Researcher: This site on a PIN domain nuclease from Candidatus Paceibacterota mixes hydrophobic side chains with charged ones, so a binder must cover greasy surface without stranding charges.

The target sequence is: MKSYLLDTHAFLWWATNDDRMNVKTRRLLIDGQNVIYLSLCSAWEISLKQEKLKDFVVGISIKKLFSESQFKILPIELNHIAGLNKLPKIHKDPFDRLLASQAMSEELVLITNDKKLAEYPIETIIC

The starting minibinder, 65 residues long, is: MPLLFRLLGAEKDAKMPKLSPEQRALVHAARDAVFDGEPTEEHRRTYRRLMGAPFAKALFGPADQ

This is the structural model for those sequences.
């Protein structure tokens, strides 16, 4: 049994049934034997991006999006933030860096569409 | 109906269109622009043309705002 963490774009691909997500990853996400986490880091990123959208989109309730997804919520802990200093400086995106730190700290397999995240010292699945 | 479109109020029986690879790339780019917080009116028009009004309204909001 392995536990997984979705990055923000992987979650959004799943939530829109985006055909870029490969079949193996989609099967993994629906397999009830896998524990799948969705981080509050992603909730924060989505919320900030929605603020930029108010000329186009009436925002979605983040609470409904997360609760309706049925993934486990991963809170942000101090050791996740402290772990940022253990990561090489591959990205400038603070959300991606925090997700990588969470995956490292909690020994989660990070599901991502970004090959740069696979360069961190963490296990990844490219979705 | 994908989760996000259901929560945004798309009609539950709206059908996903069949798209060519080039058309899919345009749809992907428009959707990515929304998720990155940088959509344009051209993204909205392209998404509406290719995906149809129910999906475009759900993702970009009503026309003529």
């Amino acid at each position: 049994m392995k536990s997984y963490l979705l990055d923000t774009h992987a979650f959004l691909w799943w939530a829109t049934n985006d055909d870029r997500m490969n079949v193996k990853t989609r099967r993994l996400l629906i397999d009830g034997q896998n524990v799948i986490y969705l981080s509050l880091c992603s909730a924060w990123e989505i919320s900030l991006k929605q603020e930029k959208l108010k000329d186009f989109v009436v925002g979605i309730s983040i609470k409904k999006l997360f609760s309706e997804s049925q993934f486990k919520i991963l809170p942000i802990e101090l050791n996740h933030i402290a772990g940022l200093n253990k990561l090489p400086k591959i990205h400038k995106d603070p959300f991606d860096r925090l997700l990588a730190s969470q995956a490292m700290s909690e020994e989660l397999v990070l599901i991502t569409n970004d090959k740069k995240l696979a360069e961190y010292p963490i296990e990844t699945i490219i979705c | 109906m994908p989760l996000l479109f259901r929560l945004l109020g798309a009609e539950k029986d709206a059908k996903m269109p069949k798209l060519s690879p080039e058309q899919r790339a345009l749809v992907h780019a428009a959707r990515d622009a929304v998720f990155d917080g940088e959509p344009t009116e051209e993204h909205r028009r392209t998404y509406r043309r290719l995906m149809g009004a129910p999906f475009a309204k759900a993702l970009f909001g009503p026309a003529d705002q």

Modeller: Nothing here is measured: the structures and all effects on binding are computed predictions. The binder's first helix lays leucines against target Ala15, Ile60 and Leu65. Its second offers Phe35 to target Leu12 and Thr16, and opposite charges to target Asp18, Asp19 and Arg20.

Researcher: The first trial edits the binder with Leu7→Tyr, His28→Ser, Glu41→Gln and Arg44→Glu. What happens?

Modeller: The modelled interface deteriorates sharply, leaving no reliable pose. Leu7 originally rests against target Ile60, Leu65 and Glu68, and His28 hydrogen-bonds to target Asp19. Disturbing either could matter, but the edits cannot be separated.

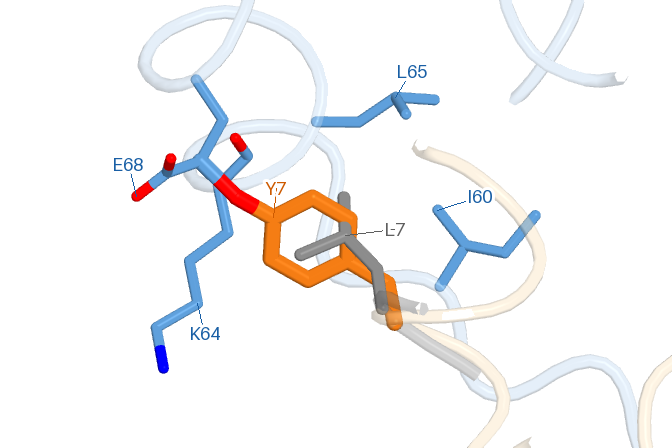
Leu7→Tyr, with the old side chain gray, the new one orange, and target Ile60, Lys64, Leu65 and Glu68 blue. In every panel, a dashed line is a polar contact in that particular model; the text follows the consensus of the predictions, so the two can differ.

Researcher: What about Pro2→Leu, Pro39→Met, Arg44→Trp and Leu59→Val?

Modeller: The modelled interface deteriorates. Leu2 gives up proline's contacts with target Thr16 and Asn17, while Met39 keeps target Phe56 but loses Leu53. Binder Leu3 also loses its backbone hydrogen bond to target Ala15, suggesting a loosened first helix.

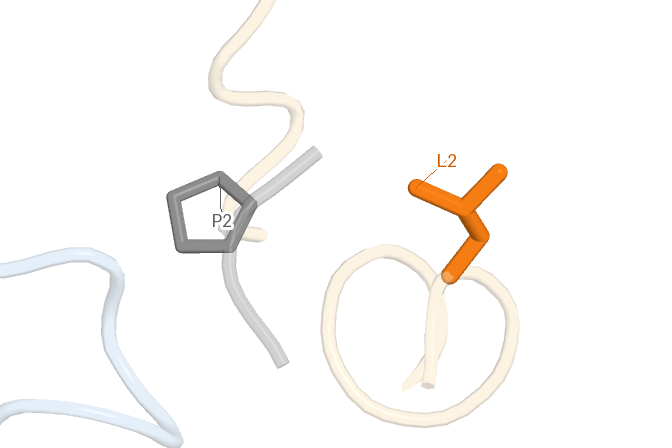
Pro2→Leu, with the old binder laid onto the new pose.

Researcher: And Arg31→Leu, Asp32→Trp, Glu38→Gln and Phe60→Tyr?

Modeller: They bring a large deterioration, and the model cannot place the binder confidently. The side chains that form salt bridges with target Asp18, Arg20 and Lys52 all become neutral, a plausible cause.

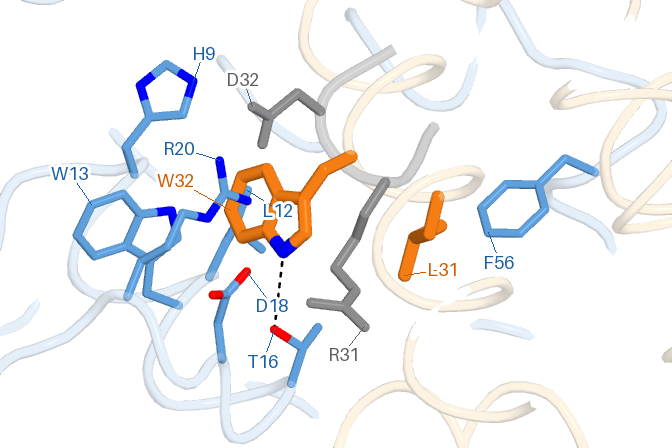
Asp32→Trp and Arg31→Leu near target His9, Trp13, Thr16, Asp18 and Arg20.

Researcher: How do Phe5→Trp and Ala33→Asn fare?

Modeller: The modelled interface deteriorates badly, with no dependable pose. Phe5 lies against target Thr16, where tryptophan may be too bulky. Ala33 has no steady target contact, but asparagine could weaken its helix.

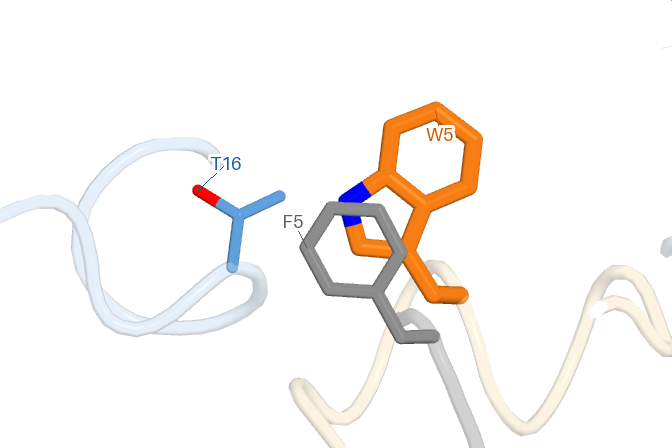
Phe5→Trp beside target Thr16.

Researcher: What comes of Arg31→Ile, Asp32→Thr, Phe35→Tyr and Phe60→Gly?

Modeller: The modelled interface deteriorates severely, and the placement is uncertain. Isoleucine and threonine cannot replace the salt bridges to target Asp18 and Arg20, though changing the phenylalanines may also contribute.

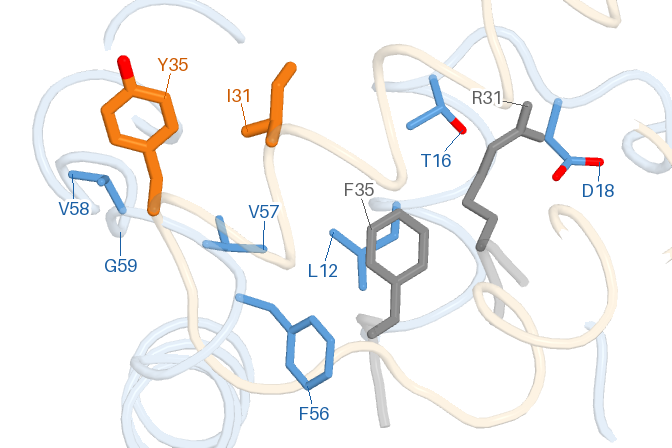
Phe35→Tyr and Arg31→Ile, laid onto the earlier pose, near target Leu12, Thr16, Asp18 and Phe56.

Researcher: And Leu4→Met, Leu7→Arg, Phe35→Tyr and Phe60→Arg?

Modeller: Here too the modelled interface deteriorates greatly. Tyr35 meets target His9, Leu12, Trp13 and Phe56 and hydrogen-bonds to Thr16. However, the pose shifts, Met4 loses target Ala15, and Arg7 leaves the target's Ile60 and Leu65, a patch probably ill suited to charge. The starting design remains the running best.

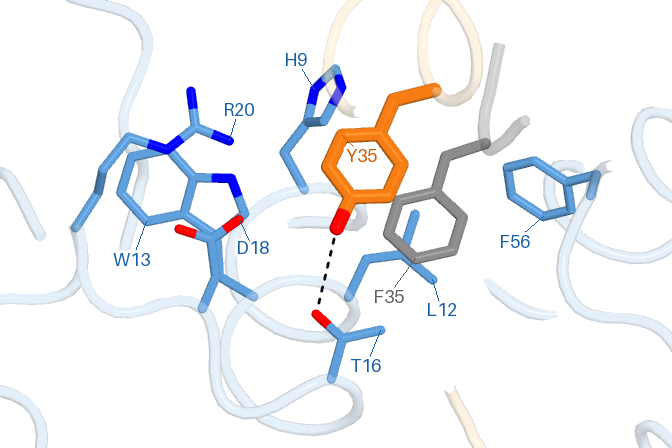
Phe35→Tyr among target His9, Leu12, Trp13, Thr16 and Phe56.

Researcher: What do Leu4→Gln, Asp36→Glu and Pro39→Ala do?

Modeller: The modelled interface improves, making this the running best. In a shifted pose, Gln4 has no steady contact and Ala39 only grazes target Leu53 and Phe56. Glu36 keeps the hydrogen bond to target His9, adding a salt bridge to target Lys49 and a backbone hydrogen bond to Lys52. Its longer reach may offset the losses.

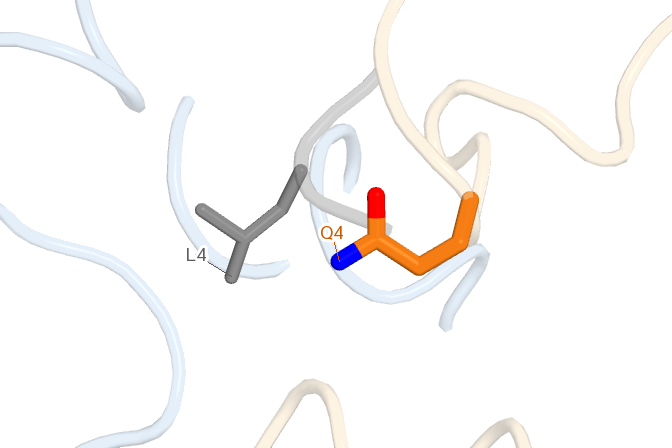
Leu4→Gln, with the old binder laid onto the new pose.

Researcher: From there, what about Leu3→Met and Ala39→Val?

Modeller: The modelled interface deteriorates. Met3 settles against target Glu68 and Ser69, and Val39 against target Leu53 and Phe56, where their predecessors made only glancing contact. These gains do not explain the result.

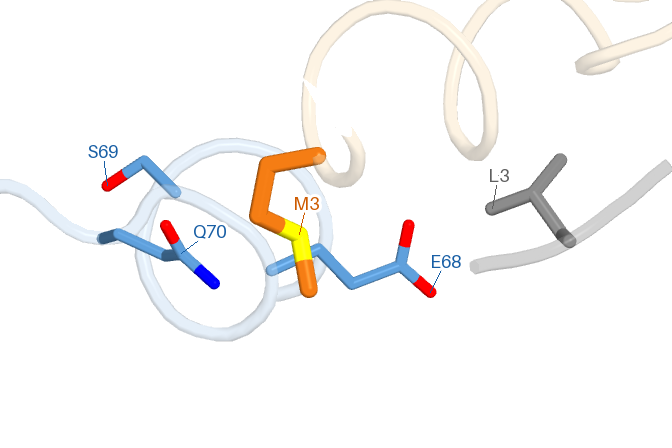
Leu3→Met near target Glu68, Ser69 and Gln70, with the old binder laid onto the new pose.

Researcher: And Ala10→Ser with Met16→Glu?

Modeller: This pair improves the modelled interface and is carried forward. Binder Met16 only brushes target Asn17, whereas Glu16 lies against it and forms a hydrogen bond. A carboxylate suits that amide, which may explain the gain, although Ser10, without steady contact, could act indirectly.

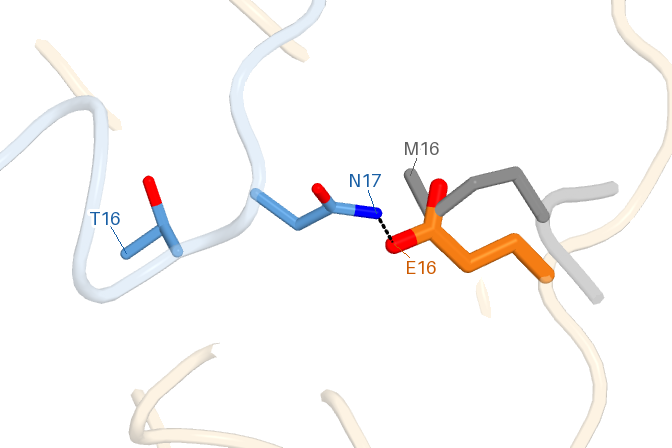
Met16→Glu beside target Thr16 and Asn17.

Researcher: What follows from Phe5→Tyr and Asp32→Glu?

Modeller: The modelled interface is essentially unchanged, so neither is kept. Tyr5 still touches target Asn17. Glu32 retains the salt bridge to target Arg20 and adds hydrogen bonds to target His9 and Trp13, but binder Pro2 and Leu3 lose contacts, perhaps cancelling the benefit.

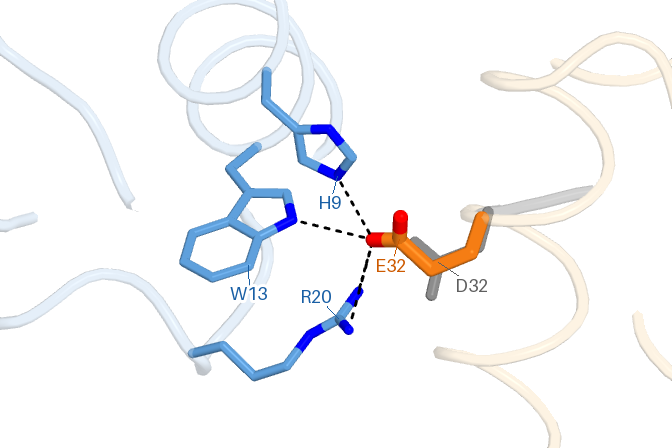
Asp32→Glu with target His9, Trp13 and Arg20.

Researcher: How about just Arg31→Leu and Phe60→Tyr?

Modeller: The modelled interface deteriorates steeply. Leu31 still touches target Thr16 but cannot pair with target Asp18, while binder position 60 stays peripheral. The lost salt bridge seems the likelier cause.

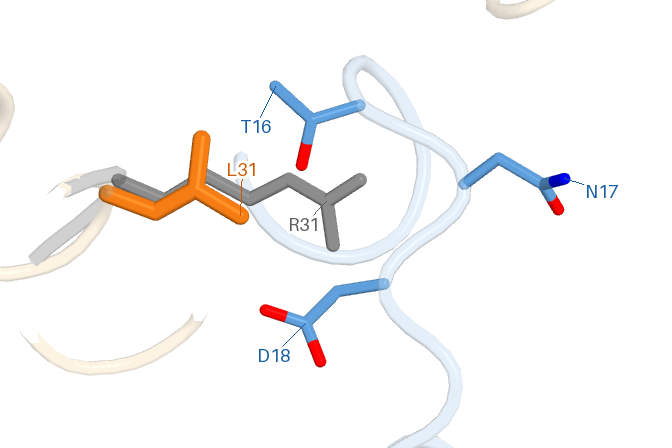
Arg31→Leu beside target Thr16, Asn17 and Asp18.

Researcher: And Leu7→Ile, Asp32→Asn and Gly61→Leu?

Modeller: A large deterioration is predicted, with no trustworthy pose. Asn32 lacks the charge that pairs with target Arg20, and isoleucine's branching may fit poorly where Leu7 meets target Ile60, Lys64 and Glu68.

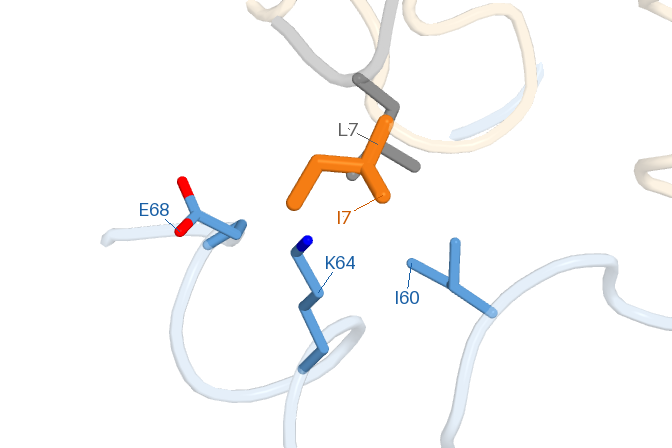
Leu7→Ile near target Ile60, Lys64 and Glu68.

Researcher: What of Gln4→Leu, Ser10→Val, Glu36→Asn and Ala63→Glu?

Modeller: The modelled interface improves, and all four enter the running best. Gln4 has by now settled against target Ala15 and Thr16. The restored leucine keeps the backbone hydrogen bond to Ala15 and also reaches target Ile60 and Leu65, plausibly burying more hydrophobic surface. Asn36 trades target Lys49 and Lys52 for a hydrogen bond to His9. Val10 and Glu63 make no steady contact.

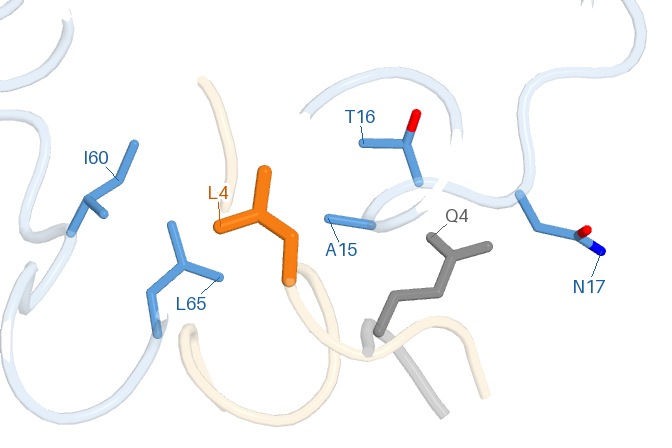
Gln4→Leu among target Ala15, Thr16, Ile60 and Leu65.

Researcher: How do His28→Gln, Ala33→Gln, Asn36→Asp and Leu59→Thr fare?

Modeller: The modelled interface deteriorates heavily, and no pose is convincing. His28 hydrogen-bonds to target Asp19 and leans on Arg20, a role glutamine may not reproduce. Asp36 seems less suspect, since the starting design accommodates it.

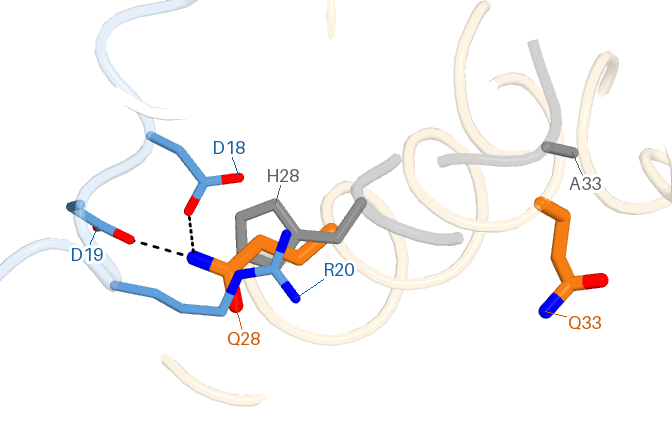
His28→Gln and Ala33→Gln with target Asp18, Asp19 and Arg20.

Researcher: And Arg31→Leu, Phe35→Ala and Gly52→Asp?

Modeller: The predicted deterioration is severe, leaving the placement unresolved. The edits remove both the charge facing target Asp18 and the ring covering target Leu12 and Thr16, probably undermining the second helix's hold.

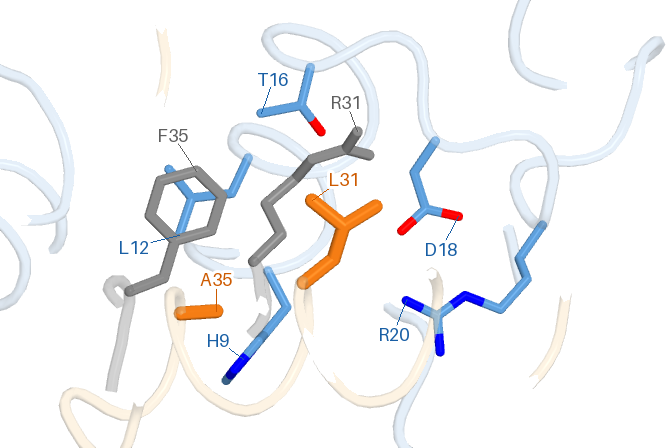
Phe35→Ala and Arg31→Leu near target His9, Leu12, Thr16 and Asp18.

Researcher: What happens with Arg31→Lys and Leu59→Ser?

Modeller: The modelled interface deteriorates sharply. Lys31 preserves the salt bridge to target Asp18 but sits near the target's positive Arg20. The pose shifts, and binder Ala39 and Arg44 lose target Phe56. Charge alone may be insufficient at position 31, though Ser59 could also unsettle the binder.

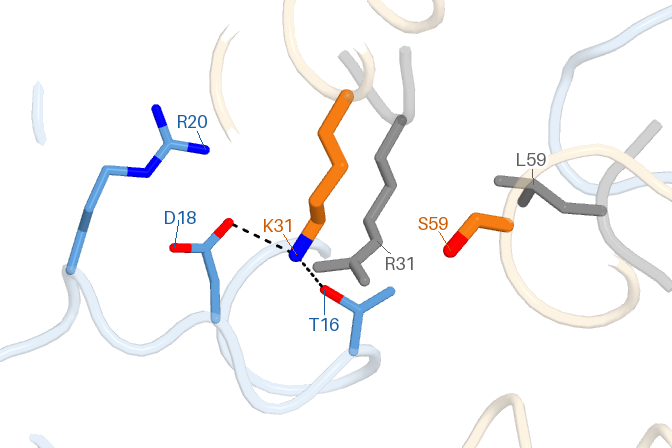
Arg31→Lys and Leu59→Ser with target Thr16, Asp18 and Arg20.

Researcher: And Arg31→Tyr with Phe35→Met?

Modeller: With these, the modelled interface deteriorates greatly. Tyr31 keeps target Thr16 without the Asp18 salt bridge, and Met35 leaves target Leu12 and Thr16 for Lys49 and Phe56. In the shifted pose, binder Leu4 loses target Ile60 and Leu65, suggesting that the original pair helps position the whole binder.

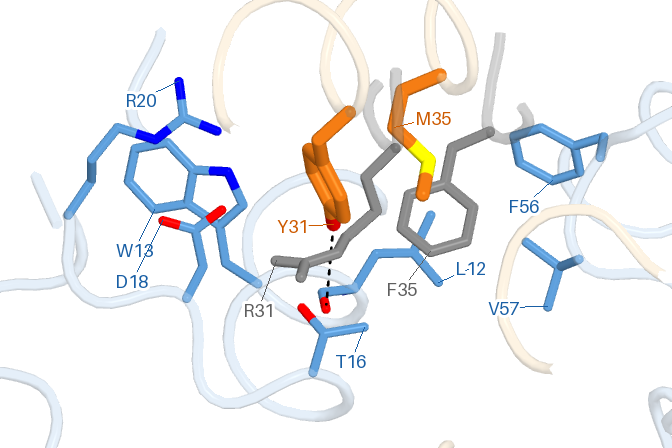
Phe35→Met and Arg31→Tyr near target Leu12, Thr16, Asp18 and Phe56.

Researcher: Which design is best overall?

Modeller: The one carrying Ala10→Val, Met16→Glu, Asp36→Asn, Pro39→Ala and Ala63→Glu relative to the start. Its modelled interface is greatly improved and confidently predicted.

Its sequence is: MPLLFRLLGVEKDAKEPKLSPEQRALVHAARDAVFNGEATEEHRRTYRRLMGAPFAKALFGPEDQ

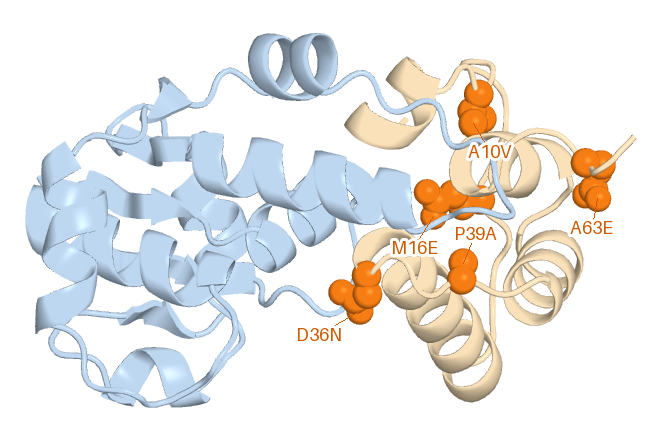
The final complex, with the target pale blue, the binder pale orange, and side chains that differ from the start as orange spheres.

Researcher: So what does this target want from a binder?

Modeller: The predictions favor leucines at binder positions 3, 4, 7 and 8, covering the patch around target Trp14, Ala15, Ile60 and Leu65, with backbone hydrogen bonds to Ala15. They favor Phe35 against target Leu12 and Thr16, while binder Ala39, Arg44 and Phe60 meet target Phe56.

Around these, they favor matched polar partners: binder Arg6 with target Glu68, Arg24 and His28 with target Asp19, Arg31 with target Asp18, and an acid at position 32 with target Arg20. Binder position 36 accepts several hydrogen-bonding side chains, and glutamate appears useful at 16.

Because the edits come in groups, individual roles remain inferences. Still, the predictions argue against replacing Arg31, even with lysine, neutralizing position 32, or exchanging Leu7, His28 or Phe35. They also disfavor extra local contacts that come at the cost of the first helix's hold, unless something elsewhere compensates.